# Designing a minibinder for a Leptocylindrus danicus TPR protein

The target is an IFT80/172/WDR35 TPR domain-containing protein from Leptocylindrus danicus, possibly just one domain of it.

Target sequence: MLYKKCDPEQAISILLQAKPPLIYRAIKVNIRLHRWEKALELAVKSAKSAKESFICVVLWYRQKFLDAQMKTIAEDDSRNFRTYFEKFPSIDEQHVRLLRENARVQENR

Starting 68-residue binder: MSPEEEAFQAFAAFILARPDPESDEEAEERAFAFLRRRSTSPRSRRYYRRLARRVGRRARELLRFLAA

A model of the two together, with the target as the first chain:
């Protein structure tokens, strides 16, 4: 838990109220805190044609996290994610890297 | 919600879409201008200066949190 200066929920709210909304940064806060369901929810809610790529980013980060813990996806733990993972079977690191760079450039400015 | 909290949330949303302030002083000056522009009631310049100092500092903390 962050010690005192910033509430993650407030940070996410502020990011989403910015004009334009800083959706990628809000998703990244949830990813950093390992809040996978919330990160996915934001990615899905923002998935108009130009932003479906954020789902791929969340799936990729979650998989890296699970791999680092040497865990397999449990059916109960990951049913929601299995549905989306099957929808995007060709996620790879190079593709995700490009998506992250585009998002950072657009939202950093 | 307190006036400071409301001011902070509005200012933070405003500056996140813009280049980061490079110092605490710049953040304070941006906050001061922002808050005076939003004013709906008469308040002293000292009032807005004190509010801007606190709001600007909090905004820089938010930016540091997001950069980590």
């Amino acid at each position: 838990m962050l010690y005192k200066k910033c509430d993650p929920e407030q940070a996410i709210s502020i990011l989403l109220q910015a004009k334009p909304p800083l959706i990628y940064r809000a998703i990244k806060v949830n990813i950093r805190l390992h809040r996978w369901e919330k990160a996915l929810e934001l990615a899905v809610k923002s998935a108009k044609s130009a932003k479906e790529s954020f789902i791929c980013v969340v799936l990729w980060y979650r998989q890296k996290f699970l791999d680092a813990q040497m865990k397999t996806i449990a059916e109960d733990d990951s049913r929601n994610f299995r549905t989306y993972f099957e929808k995007f079977p060709s996620i790879d690191e190079q593709h995700v890297r490009l998506l992250r760079e585009n998002a950072r450039v657009q939202e950093n400015r | 919600m307190s006036p400071e909290e409301e001011a902070f949330q509005a200012f933070a949303a405003f500056i996140l879409a813009r280049p980061d302030p490079e110092s605490d002083e710049e953040a304070e000056e941006r906050a001061f201008a922002f808050l005076r522009r939003r004013s709906t009631s008469p308040r002293s310049r000292r009032y807005y200066r004190r509010l801007a100092r606190r709001v600007g500092r909090r905004a820089r903390e938010l930016l540091r949190f997001l950069a980590a």

The site is largely helical, with nonpolar target residues A11, I14, L15 and V29 alongside polar Q10, R25 and R32. The binder initially meets it mainly through helix 1 (E5, F8, A12, L16) and helix 3 (E61, L62, F65, L66).

All structures and binding effects here are computed, not measured. Each candidate is built on and compared with the reference, the best design so far.

## P19I/L66I

Q: What happens when isoleucine replaces both a loop proline and a helix 3 leucine?

A: Predicted affinity falls sharply. In the reference, P19 rests against target R109, and L66 against target L15 and R25. The candidate cannot be placed reliably, so its new contacts are unknown.

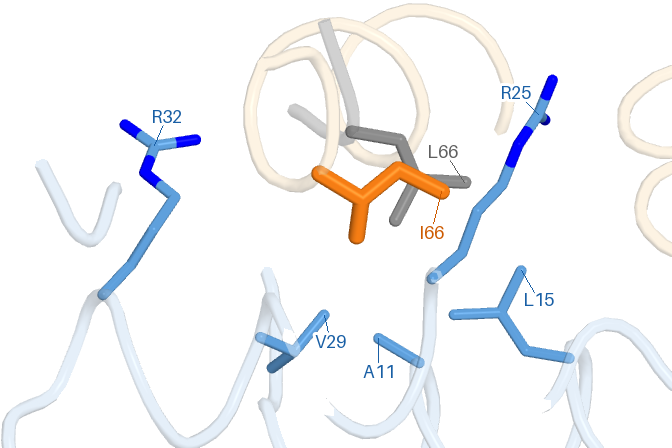
L66I, with the old side chain gray, the new one orange, and target residues including L15 and R25 blue. Each close-up shows one of several predicted models, with close polar atoms joined by dashes; the text counts only contacts that most of the models share.

## E5D/A13M

Q: How does helix 1 fare with a shorter acid and a methionine?

A: Predicted binding is much weaker. Beforehand, E5 hydrogen-bonds to target Q10 and A13 grazes target I14 and A18. Afterward, no dependable binding arrangement emerges. Aspartate may fall short, or methionine may crowd the surface.

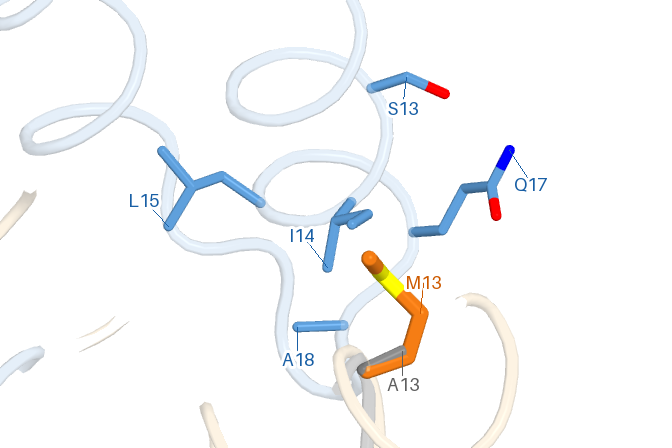
A13M overlaid on the earlier pose, near target I14, Q17 and A18.

## Q9Y/L16V/A17Q

Q: What if helix 1 takes an aromatic ring, a smaller hydrophobe and an amide?

A: Predicted affinity rises, making this the reference. Y9 packs against target Q10 and I14, which Q9 only brushes, while V16 retains target L15 and L22. Binder Q17 meets target A18 and hydrogen-bonds to the target's K19 backbone. A13 gains target Q17, although E5 loses its hydrogen bond. Broader coverage plausibly explains the gain.

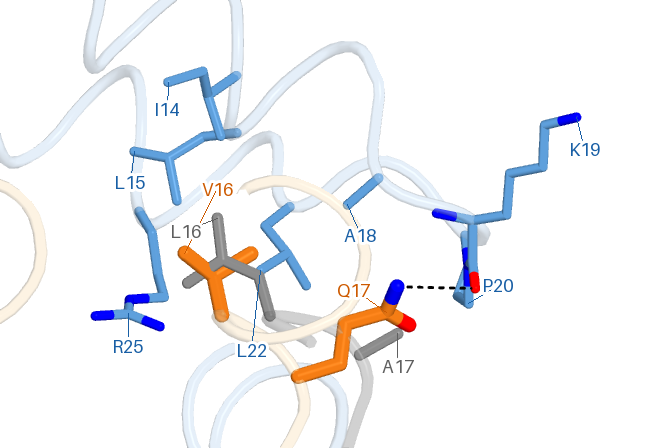
L16V and A17Q beside target L15, A18, K19 and L22.

## E5Y/A12I/F65W

Q: What comes of enlarging three side chains across helices 1 and 3?

A: The candidate scores far below the reference, with no trustworthy placement. In the reference, A12 lies against target I14, and F65 nestles among target C6, P8, A11 and V29. Larger residues may not fit these spots.

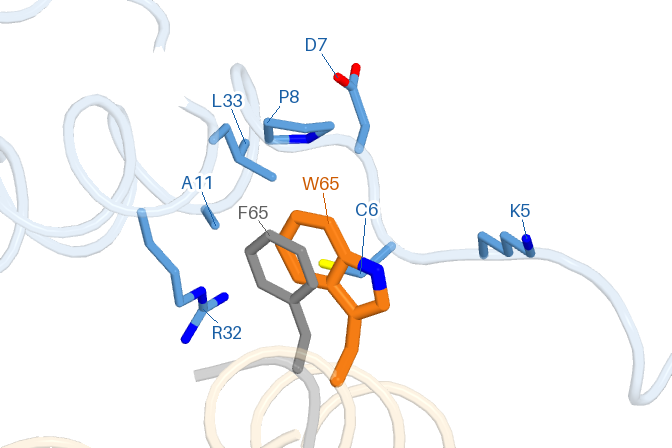
F65W superimposed on the earlier pose, among target C6, P8, A11 and R32.

## A12G/R18Q

Q: How about removing a methyl group from helix 1 and a charge from the following loop?

A: Predicted binding is stronger, and both mutations carry forward. G12 now only skims target I14, and position 18 loses its faint contact with target R109. Elsewhere, R58 hydrogen-bonds to target Q10 as F8 leaves it, and E61 meets target K5. Glycine may let the helices settle differently, though its effect is not isolated.

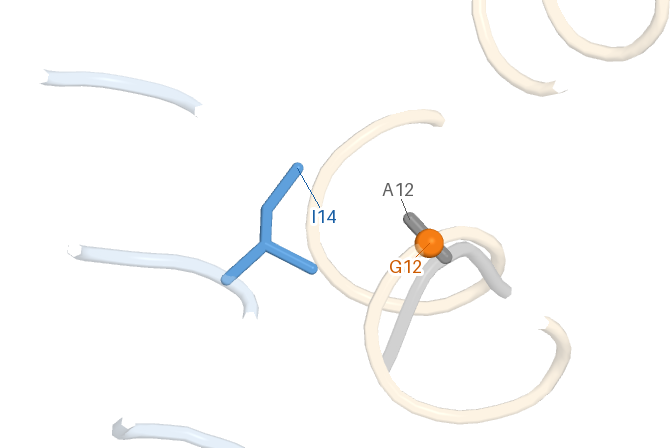
A12G next to target I14.

## F8I/E61H

Q: What if helix 1 gives up a ring and helix 3 trades an acid for histidine?

A: This candidate is predicted to bind far worse. F8 packs against target I14, whereas I8 hardly reaches it, and position 61 moves from target K5 to C6. Losing the ring's broad nonpolar face may contribute.

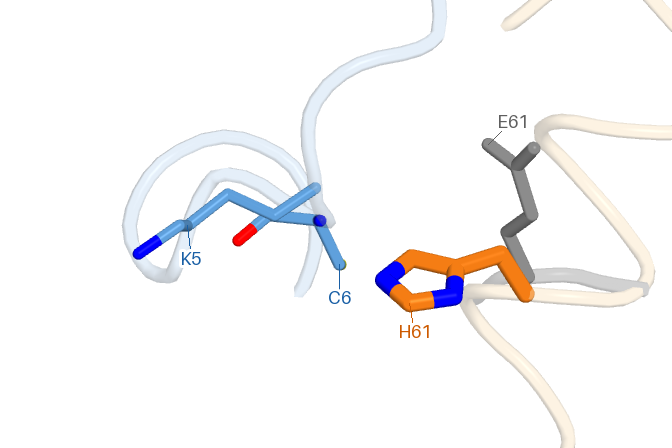
E61H with target K5 and C6.

## F8Y/F65M

Q: How do tyrosine in helix 1 and methionine in helix 3 compare with phenylalanines?

A: Predicted affinity falls steeply. Y8 keeps target I14, but M65 loses F65's contact with target V29 and its backbone hydrogen bond to target R32. Binder A13, Q17 and E61 also lose contacts. A flexible chain probably fills this patch less well than a ring.

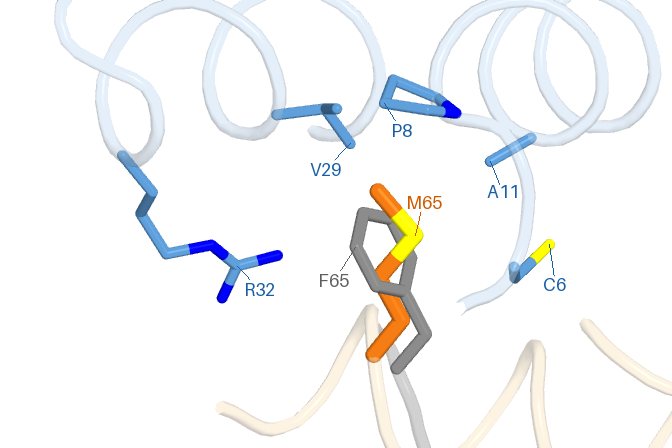
F65M amid target C6, P8, A11, V29 and R32.

## A27L/G56A

Q: What follows from adding nonpolar bulk in helices 2 and 3?

A: The candidate scores above the reference and replaces it. Neither position steadily touches the target before or after, and binder Q17 loses its bond to target K19, so contacts do not explain the gain. Alanine favors helices more than glycine does, which might steady the fold.

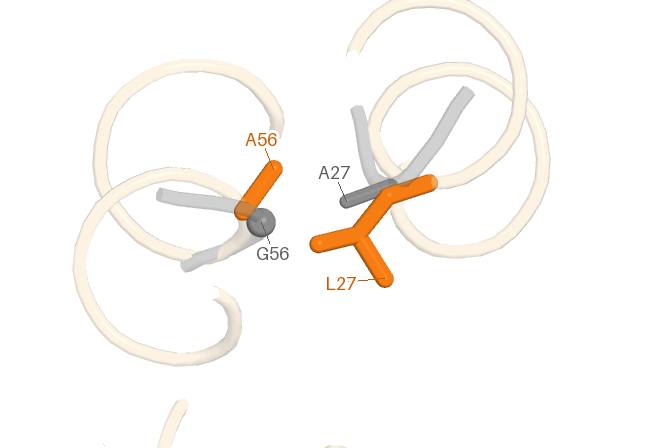
A27L and G56A, with no target residue near enough to draw.

## V16S/E61Q

Q: What if a helix 1 valine turns polar and a helix 3 acid turns neutral?

A: Predicted binding is far weaker, and the placement becomes uncertain. The reference's V16 touches target L22 and bonds through its backbone to target R25, while E61 only grazes the target. Serine probably suits the neighboring leucine poorly.

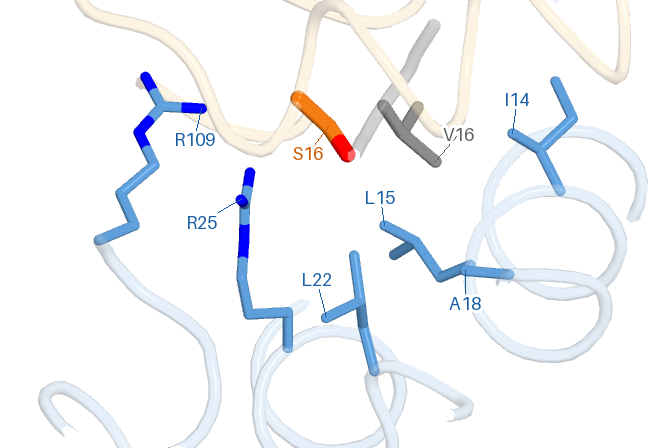
V16S near target L15, L22 and R25.

## E5V/L62M/F65Y

Q: What results from valine in helix 1 with methionine and tyrosine in helix 3?

A: Predicted affinity falls a long way, and no reliable complex emerges. In the reference, E5 is marginal, but L62 covers target C6, A11 and I14 beside F65. Methionine's flexibility or a buried tyrosine hydroxyl could disturb this nonpolar cluster.

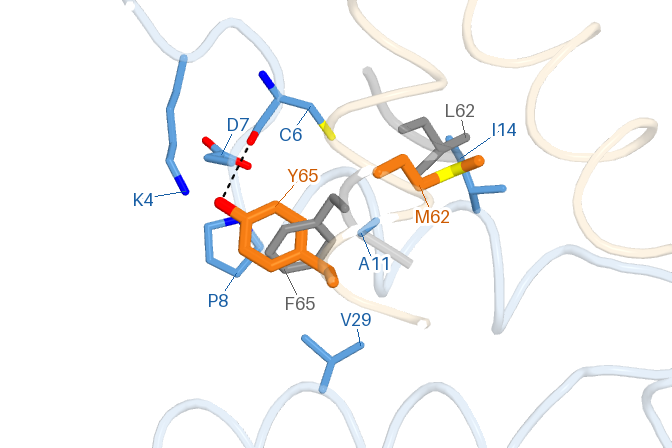
F65Y and L62M with target C6, A11, I14 and V29.

## F65A/L66K

Q: How does helix 3 respond when neighboring hydrophobes become alanine and lysine?

A: The candidate scores far below the reference and has no convincing placement. Alanine cannot span F65's patch, from target C6 to R32, and lysine puts a charge where L66 meets target L15. Either could be costly.

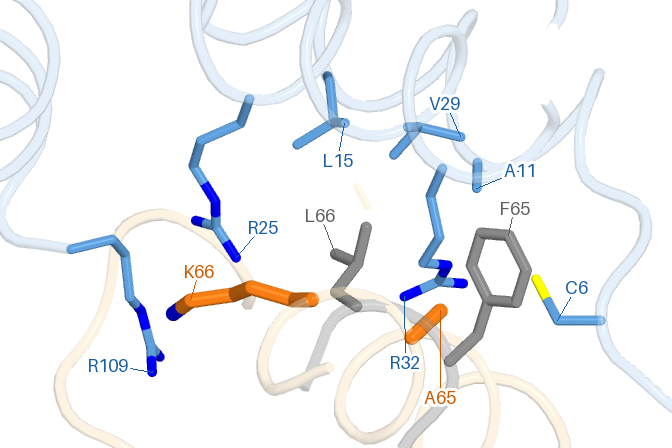
F65A and L66K laid over the earlier pose, near target A11, L15 and V29.

## R58K/L66I

Q: What do two conservative swaps in helix 3 do?

A: Predicted affinity is essentially unchanged, and the reference stays. K58 loses arginine's hydrogen bond to target Q10, while I66 keeps target L15. New contacts from binder Q17 to target K19 and P20 may compensate. This tolerance of L66I suggests that P19I drives the first candidate's decline, though the backgrounds differ.

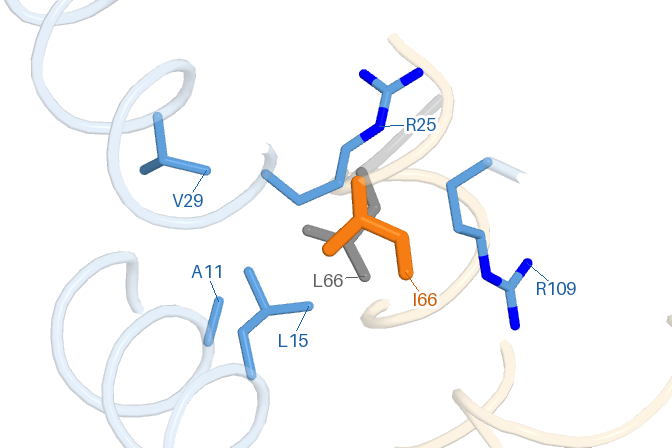
L66I beside target L15, R25 and V29.

## R57K/E61G

Q: And if helix 3 swaps another arginine for lysine and sheds its glutamate at 61?

A: The candidate is predicted to bind better and becomes the reference. Unlike the disengaged R57, K57 packs against target L2 and Y3, and pairs backbone to backbone with target K4. R58 gains target K4 despite their like charges, and R60 gains target Y3, while binder A13 and Q17 lose some packing. Position 61 still touches only lightly, but glycine may make room for the target's N-terminal loop.

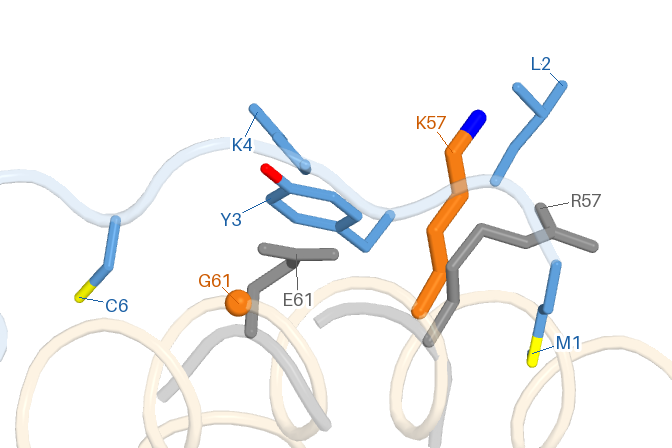
R57K and E61G alongside target L2, Y3, K4 and C6.

## G12F/D20W

Q: What happens with large aromatics in helix 1 and the following loop?

A: Predicted binding is much weaker. F12 reaches target A11, I14 and L15, well beyond glycine's light touch, but the binder shifts and F8 loses target I14. W20 trades a salt bridge with target R109 for packing and a hydrogen bond with target N108. The new contacts apparently do not repay those lost.

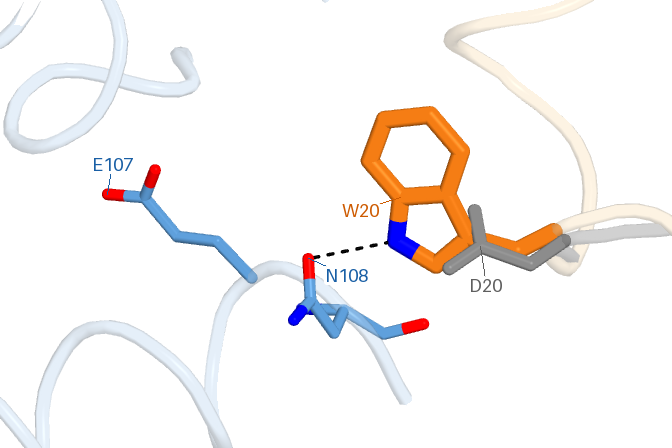
D20W near target E107 and N108, with the old binder overlaid on the new pose.

## L66K/A68R

Q: What is the effect of two positive charges near the binder's C-terminus?

A: Predicted affinity falls markedly. K66 keeps target L15 and adds target R25, while R68 retains a backbone bond to target R32 and adds packing there. However, V16 and K57 lose their backbone hydrogen bonds. Repulsion from the target's arginines is a possible cause.

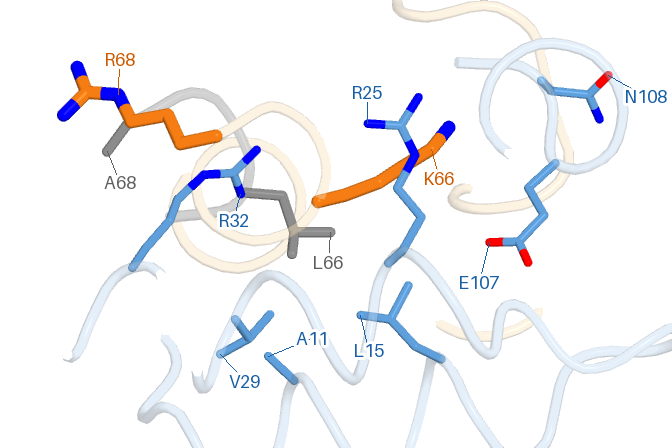
L66K and A68R with target L15, R25 and R32.

## K57R/R60K

Q: What if lysine and arginine trade places in helix 3?

A: The candidate scores about level with the reference, which is retained. R57 keeps the backbone bond to target K4 but packs against target M1 instead of L2 and Y3. K60 keeps target Y3 and adds target M1. Restoring R57 without evident cost hints that E61G drives the earlier gain.

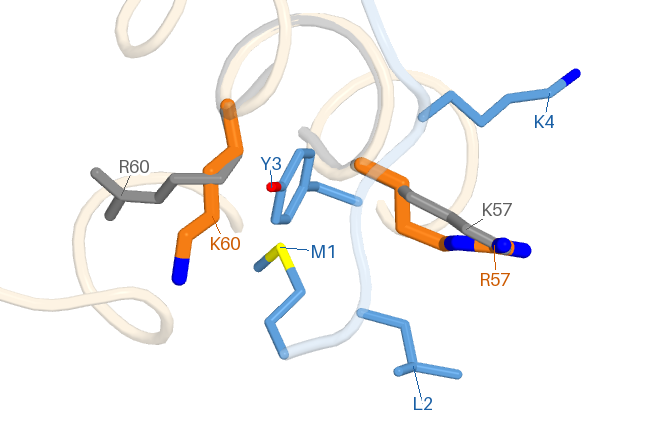
K57R and R60K beside target M1, L2, Y3 and K4.

## Q9Y/A12G/L16V/A17Q/R18Q/A27L/G56A/R57K/E61G

The best design carries these mutations and is predicted to bind far better than the start, with a confidently modelled interface.

Final sequence: MSPEEEAFYAFGAFIVQQPDPESDEELEERAFAFLRRRSTSPRSRRYYRRLARRVAKRARGLLRFLAA

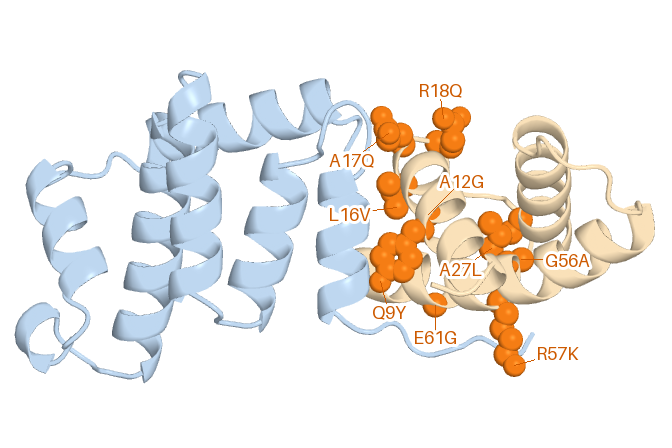
The final complex, with the target pale blue, the binder pale orange, and side chains that differ from the start as orange spheres.

The predictions favor a nonpolar core on helix 3: phenylalanine at 65 against target C6, P8, A11, V29 and R32, leucine at 62 against target C6, A11 and I14, and leucine or isoleucine at 66 against target L15. On helix 1, they favor aromatic F8 and Y9 over target I14, and a hydrophobe at 16.

Around that core, the preferred design pairs D20 with target R109 and R58 with target Q10. Long basic side chains at 57, 60 and 64 lie against target Y3, and the backbone at 16, 57 and 68 bonds to target R25, K4 and R32, respectively.

Because mutations arrive in groups, single-position lessons remain inferences. Still, the predictions favor keeping 12 and 61 tiny, and they argue against replacing F65, making 16 polar, or putting positive charge at 66.